Researcher: The target is a DinB family protein from Glycomyces, possibly just one domain of it.

Target sequence: MTADSSEPTDDDIVAGLAAAPAEAWERLIELANHLTDADMEVEWSTGQGTPDEPLHFPYPNYSPAIGAIHHQLYEVDAVTSFNWPAWFQENPQYRDPAAIAAAGPAFAARVATVVIRRERFSEGSLQKAMETGVLAAILERLTRWYTVEREQ

Starting minibinder, 94 residues: QSDRELLRRLLRQLEEAIRNPDEEASREAARAIRIVLAFLDGLPDSDGPYGRFPPDEKKDIKAILKLAEDSDDPELWKAAVRIIEMLLAAIGER

Structure prediction before any mutation:
Amino acid sequence: MTADSSEPTDDDIVAGLAAAPAEAWERLIELANHLTDADMEVEWSTGQGTPDEPLHFPYPNYSPAIGAIHHQLYEVDAVTSFNWPAWFQENPQYRDPAAIAAAGPAFAARVATVVIRRERFSEGSLQKAMETGVLAAILERLTRWYTVEREQ
Amino acid sequence: QSDRELLRRLLRQLEEAIRNPDEEASREAARAIRIVLAFLDGLPDSDGPYGRFPPDEKKDIKAILKLAEDSDDPELWKAAVRIIEMLLAAIGER
């Protein structure tokens, strides 16, 4: 039974990962290996409110290293276009680093998509993924797939 | 301007629902979100403020609003608030 052609299957996602340039993968892995505790710090800019104007939501400022990882996740095609809002509602285990580690690389890519693209609609989603170990689990799972599994 | 006033009113309704979530708040949030969805469906796809969003983001926006309309989870209502803020910013540049 074929999947809905408008939504990618796990096989489609893995094919995208495999098609990405080797240098994009090598850059992602290097960035992940060199993350420091300082890189994981998030500074929040506060909005100012007045009685006449609504308070703007605070927004996070991520480090250059996290910004580079954000970019490289797109470059390796881990962050993709699918119905991630419905998906994360149906897959609450996306919050669990152990579930990410135990699943295939497509699951890690789907979680990467959720945490990266949700950020614009729910500021701090990426920070929570950093603090809970979800981001580390994504990066470790994708690295293991690329370095050990992709040619087996 | 009338679009801006509508969106600001819906924003305030959602913010109030978020502050006091209960069964009535859920119905009021769903009504507000339904109006936002209808507003989006009425916008032209070309040179209007909504046309400035990438296609993937438009898809995300509609998917989030549909989930939030059917939800009693204030976190989804907050995402709808963020979307209204994005629309207000886009209209202000018109």

Where is the site?

Modeller: Mainly on two stretches of the target, Ser81 to Gln89 and Arg117 to Glu123, which the binder faces with helices 3 and 4. All structures and outcomes here come from prediction, and no binding was measured.

Researcher: The first mutant is I61R with E85Q. Binder Ile61 touches target Phe121, and binder Glu85 touches target Phe57. What happens?

Modeller: Predicted binding is weaker than the start's. Arg61 still meets Phe121, but Gln85 only grazes Phe57, and binder Lys59 loses its salt bridge to target Glu7. Charge may be unwelcome beside the Phe121 ring.

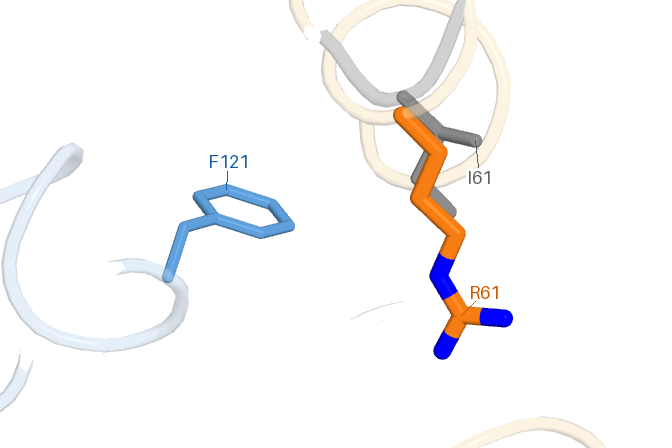
I61R beside target Phe121, with old side chains gray, new ones orange and target residues blue. Each close-up shows one of several predicted models, with close polar atoms joined by dashes; some don't hold up in repeat predictions, and the text doesn't count them.

Researcher: And A63N with R82K? Binder Ala63 touches target Pro85. Binder Arg82 contacts target Phe121, Glu123 and the Arg120 backbone.

Modeller: This mutant outperforms the start in silico and becomes the running best. Asn63 adds target Asn83, while Lys82 keeps Phe121 and the Glu123 salt bridge but drops the backbone hydrogen bond. Binder Lys59 gains target Ser81 and Phe82. The broader contact may explain it.

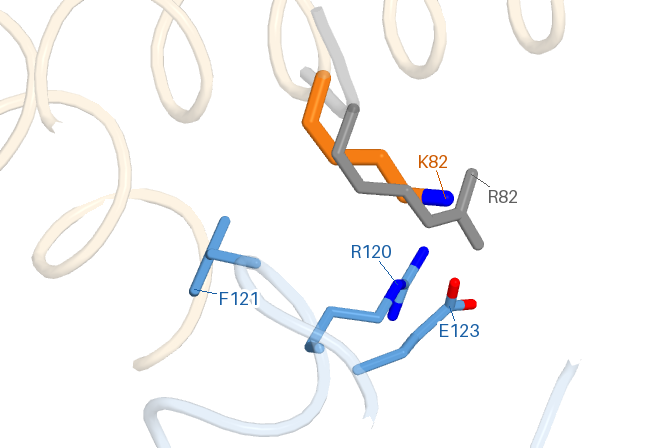
R82K with target Arg120, Phe121 and Glu123.

Researcher: What about K59R with L67D? Lys59 reaches target Glu7, Ser81 and Phe82; Leu67 lies against target Pro85 and Gln89.

Modeller: Predicted affinity is far lower, and no reliable complex emerges. Burying aspartate against proline would be costly, so I suspect L67D, though it isn't isolated.

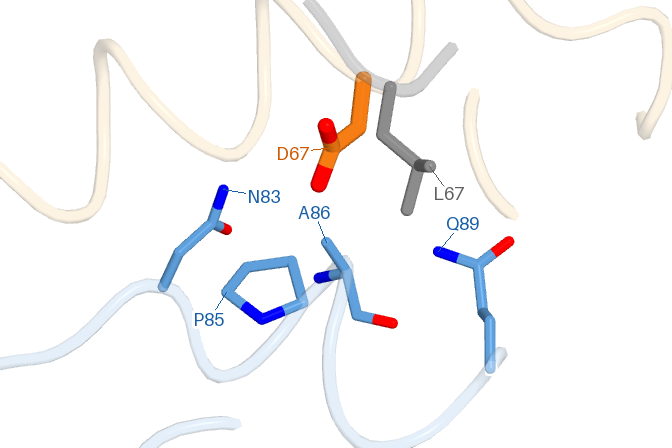
L67D with target Asn83, Pro85, Ala86 and Gln89.

Researcher: I64L with A79I? Ile64 sits against target Trp84, Pro85 and Phe121, while Ala79 just brushes Phe121.

Modeller: The pair is predicted to strengthen binding and joins the running best. Leu64 keeps all three partners, Ile79 reaches target Phe121 and Ser122, and binder Leu67 gains target Phe88. Fuller nonpolar packing is the likely reason.

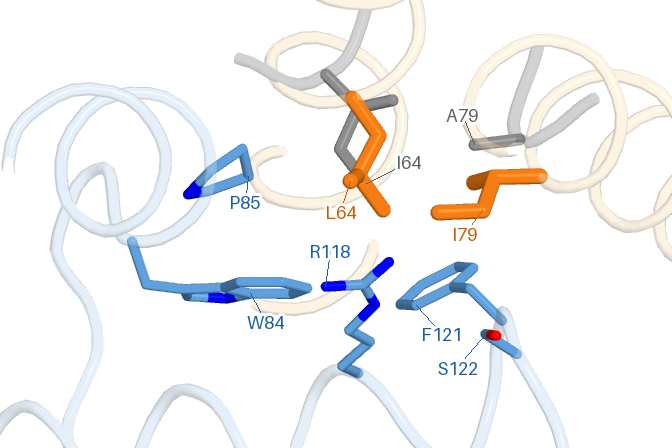
I64L and A79I with target Trp84, Pro85, Phe121 and Ser122.

Researcher: K59T with D60F? Lys59 contacts target Glu7 and Phe82. Asp60 hydrogen-bonds to target Trp84, forms a salt bridge with Arg117 and touches Phe121.

Modeller: Predicted binding is much weaker, with no dependable pose. Phenylalanine can replace neither of Asp60's polar bonds, which plausibly matters.

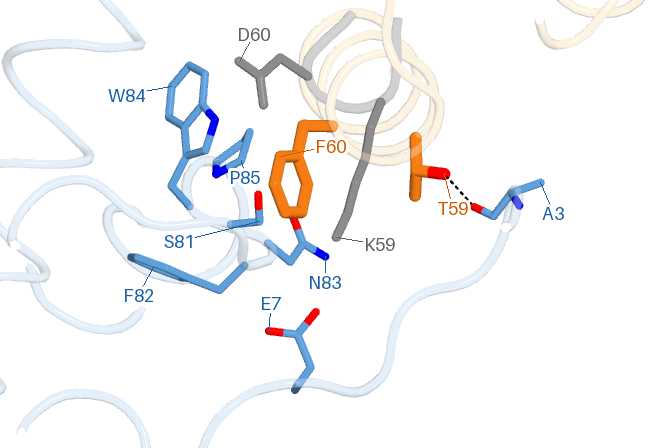
D60F and K59T with target Glu7, Phe82 and Trp84.

Researcher: E57M with L76A? Binder Glu57 forms a salt bridge with target Arg120, and Leu76 skims target Phe88 and Gln89.

Modeller: It underperforms the running best in silico. Met57 touches Arg120 without pairing its charge, Ala76 has no stable contact, and binder Leu67 loses Phe88. Either mutation could be responsible.

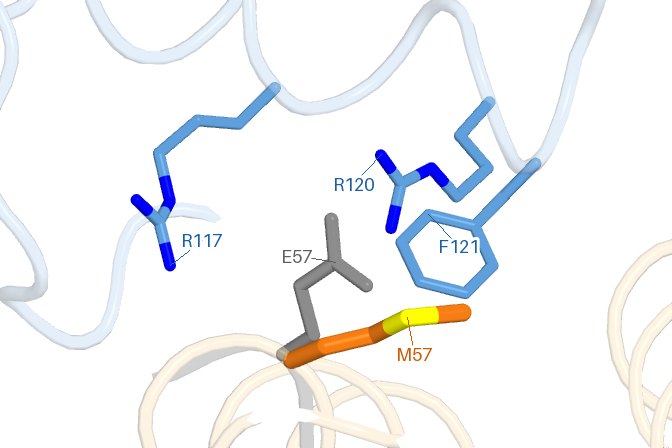
E57M with target Arg117, Arg120 and Phe121.

Researcher: K59N with L64A? Lys59 meets target Glu7 and Phe82, and Leu64 meets target Trp84, Pro85 and Phe121.

Modeller: These are predicted to diminish binding. Asn59 makes no lasting contact, and Ala64 only grazes Pro85. Alanine probably leaves a hollow between the aromatic rings.

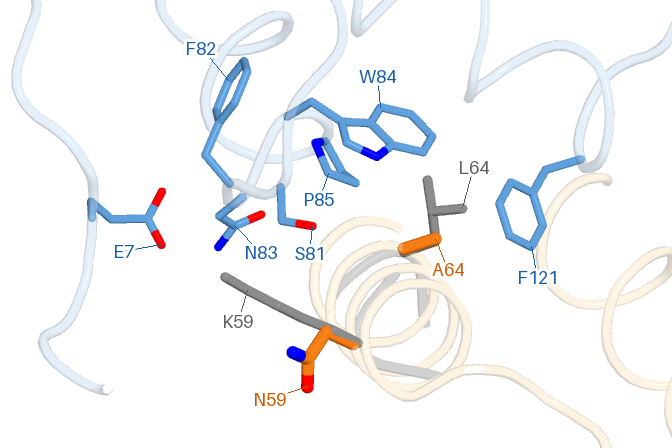
L64A and K59N with target Glu7, Trp84, Pro85 and Phe121.

Researcher: D60F with M86Y? Asp60 bonds to target Trp84 and Arg117; binder Met86 rests on target Arg120 and Phe121.

Modeller: Predicted affinity is far lower, and the binder cannot be placed confidently. Both D60F mutants behave this way, which casts suspicion on that mutation and reveals little about tyrosine.

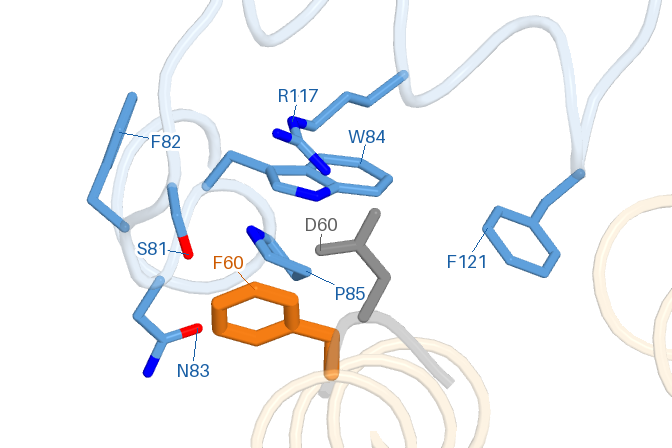
D60F with target Trp84, Arg117 and Phe121.

Researcher: L67F with E85R? Leu67 covers target Pro85, Phe88 and Gln89. Binder Glu85 now has no consistent partner.

Modeller: The mutant underperforms badly in silico. Phe67 retains only Gln89, Arg85 hardly reaches target Phe57, and binder Ile79 loses target Ser122. The ring may be too bulky to settle against Pro85.

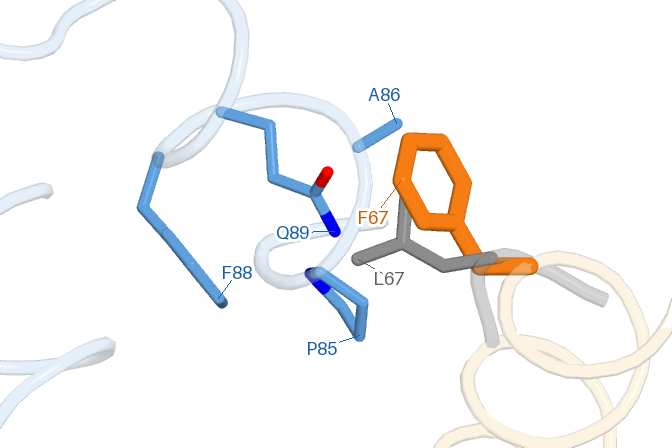
L67F with target Pro85, Ala86, Phe88 and Gln89.

Researcher: E57K with K59F? Binder Glu57 pairs with target Arg120, and Lys59 with target Glu7 beside Phe82.

Modeller: Predicted binding is weaker. Lys57 barely reaches Arg120 and Phe121, while Phe59 lies on target Ser81 and Phe82 without the salt bridge. Binder Asp56 switches its salt bridge from target Arg117 to Arg120. Reversing a charge beside these arginines likely disturbs the pairing.

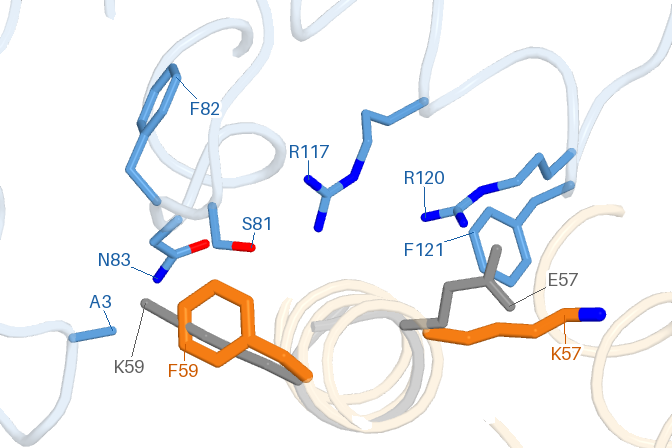
K59F and E57K with target Ser81, Phe82, Arg120 and Phe121.

Researcher: F53Q with D60L? Binder Phe53, in a loop, brushes target Arg120, while Asp60 bonds to target Trp84 and Arg117.

Modeller: They are predicted to weaken binding greatly, leaving no trustworthy pose. Leucine is close to aspartate in shape, which suggests that the carboxylate matters.

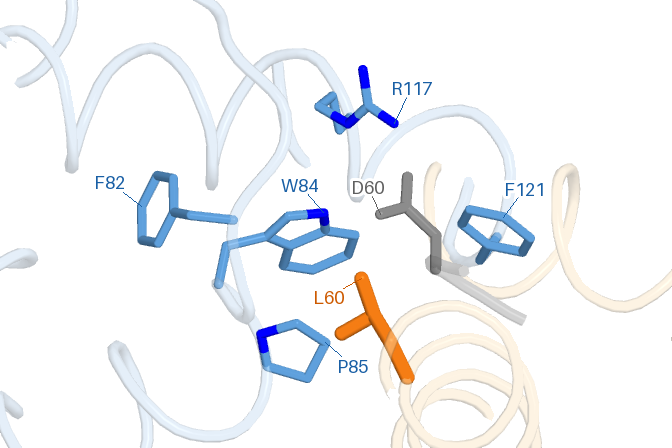
D60L laid onto the earlier design's pose, with target Trp84, Arg117 and Phe121.

Researcher: K59Y with L64F? Lys59 contacts target Glu7 and Phe82; Leu64 nestles among target Trp84, Pro85 and Phe121.

Modeller: Predicted affinity is much lower. Tyr59 hydrogen-bonds to Glu7, and Phe64 even adds target Phe88, but binder Leu67 loses Phe88 and Ile79 loses target Ser122. The larger ring may displace its neighbors, though the contacts hardly explain so large a drop.

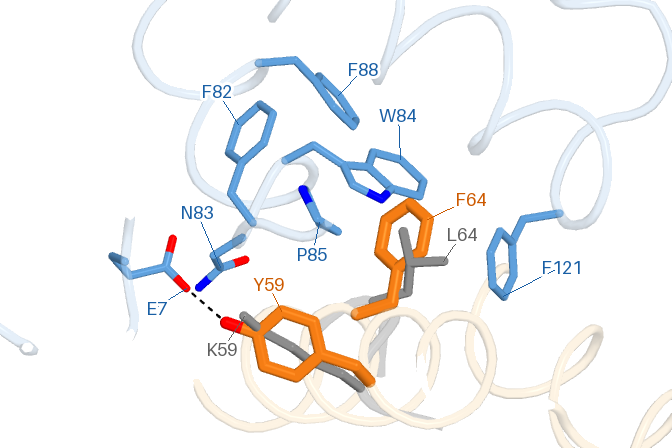
L64F and K59Y with target Glu7, Trp84, Phe88 and Phe121.

Researcher: I61V with L67F? Ile61 touches target Phe121, and Leu67 touches target Pro85, Phe88 and Gln89.

Modeller: Predicted binding is far weaker. Val61 keeps Phe121, but Phe67 meets only target Ala86 and Gln89. Both L67F mutants lose Pro85 and Phe88, which points to a poor fit for the ring.

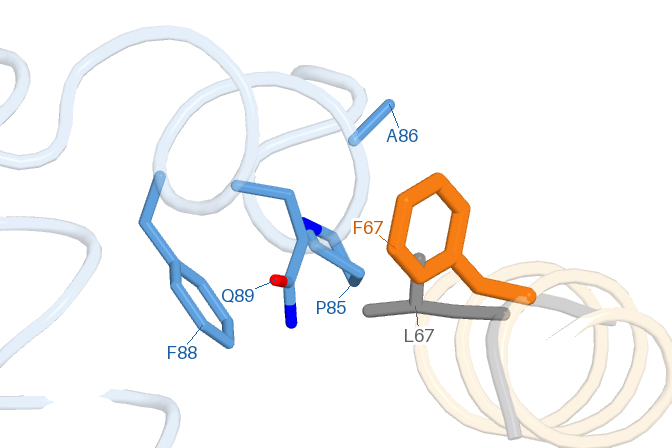
L67F with target Pro85, Ala86, Phe88 and Gln89.

Researcher: I83M with E85V? Binder Ile83 leans on target Phe121, and binder Glu85 has no regular contact.

Modeller: This underperforms by a wide margin in silico. Met83 keeps Phe121, and binder Val85 and Lys82 both gain target Phe57. The contacts don't account for the result.

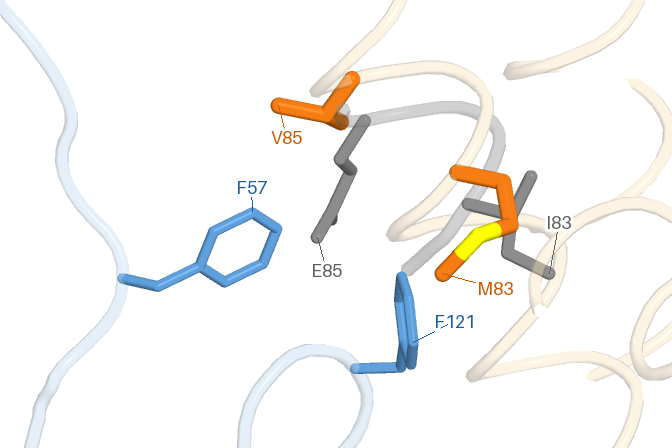
I83M and E85V with target Phe57 and Phe121.

Researcher: D60V with K82L? Asp60 bonds to target Trp84 and Arg117. Binder Lys82 touches target Phe121 and pairs with Glu123.

Modeller: The mutations are predicted to diminish binding sharply, and no convincing pose remains. Neither replacement can form a salt bridge, a likely cause.

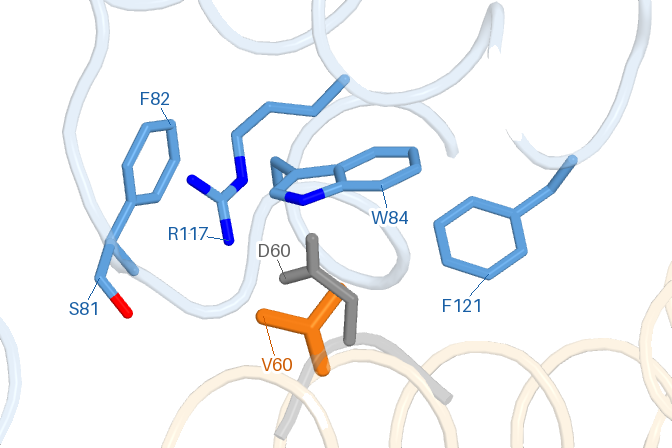
D60V laid onto the earlier design's pose, with target Trp84, Arg117 and Phe121.

Researcher: K66Q with L67V? Lys66 has no steady partner, while Leu67 touches target Pro85, Phe88 and Gln89.

Modeller: They are predicted to boost binding, giving a new running best. Gln66 also stays clear of the target. Val67 meets target Pro85, Ala86 and Gln89, and binder Leu76 takes over Phe88. A compact nonpolar residue may fit more snugly, although K66Q could contribute.

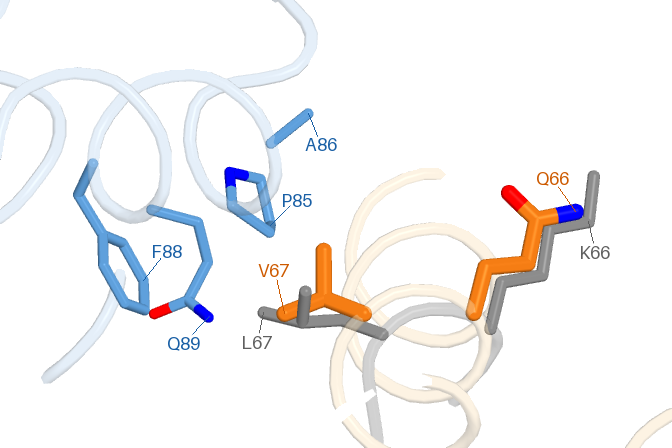
L67V and K66Q with target Pro85, Ala86, Phe88 and Gln89.

Researcher: D56A with I83V? Asp56 hydrogen-bonds to target Ser81 and, through a backbone bond, Arg117. Binder Ile83 touches target Phe121.

Modeller: Predicted affinity is lower. Ala56 keeps only the backbone bond, Val83 still meets Phe121, and binder Ile79 loses target Ser122. The missing Ser81 bond or looser packing could explain it.

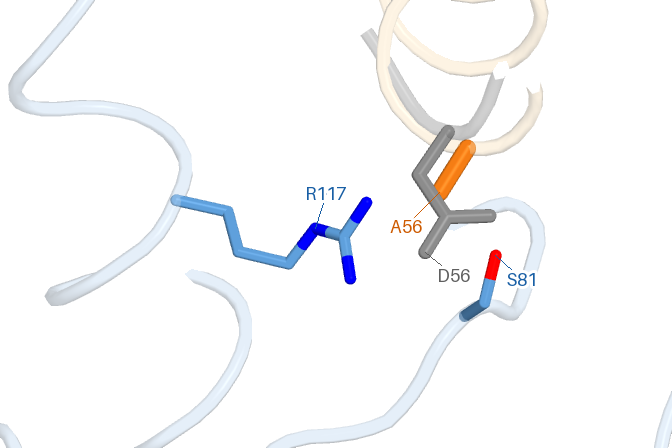
D56A with target Ser81 and Arg117.

Researcher: Which design is best overall?

Modeller: The one carrying A63N, I64L, K66Q, L67V, A79I and R82K. Its predicted binding is far stronger than the start's, and its interface is modelled with confidence.

Final sequence: QSDRELLRRLLRQLEEAIRNPDEEASREAARAIRIVLAFLDGLPDSDGPYGRFPPDEKKDIKNLLQVAEDSDDPELWKIAVKIIEMLLAAIGER

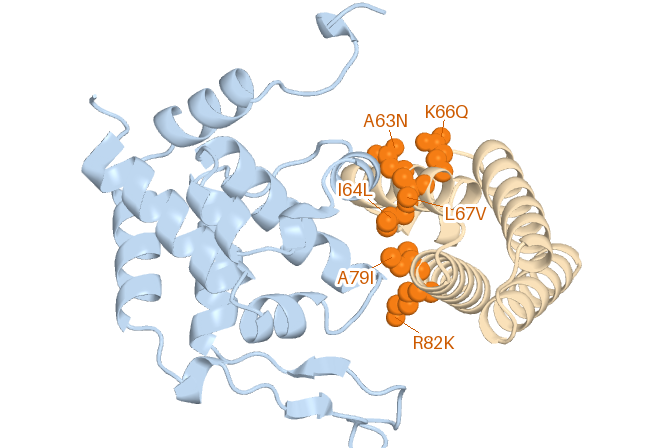
The final complex, with the target pale blue, the binder pale orange and side chains that differ from the start as orange spheres.

Researcher: So what does this target want from a binder?

Modeller: The predictions favor aliphatic side chains around target Trp84, Pro85 and Phe121, supplied by binder Ile61, Leu64, Ile79, Ile83 and Met86. Size appears to matter: leucine suits binder position 64 and valine suits 67, with Leu76 covering target Phe88.

They also favor matched polar partners. Binder Asp60 looks central, bonding to target Trp84 and Arg117, since every mutant replacing it loses a reliable pose. Binder Asp56 serves target Ser81, Glu57 serves target Arg120, Asn63 serves target Asn83, and Lys82 serves target Glu123.

They argue against nonpolar residues at binder position 60, phenylalanine at 64 or 67, alanine at 64, charge at 61 or 67, and giving up Glu57 or Lys59. Because mutations always come in pairs, each single-position preference remains an inference.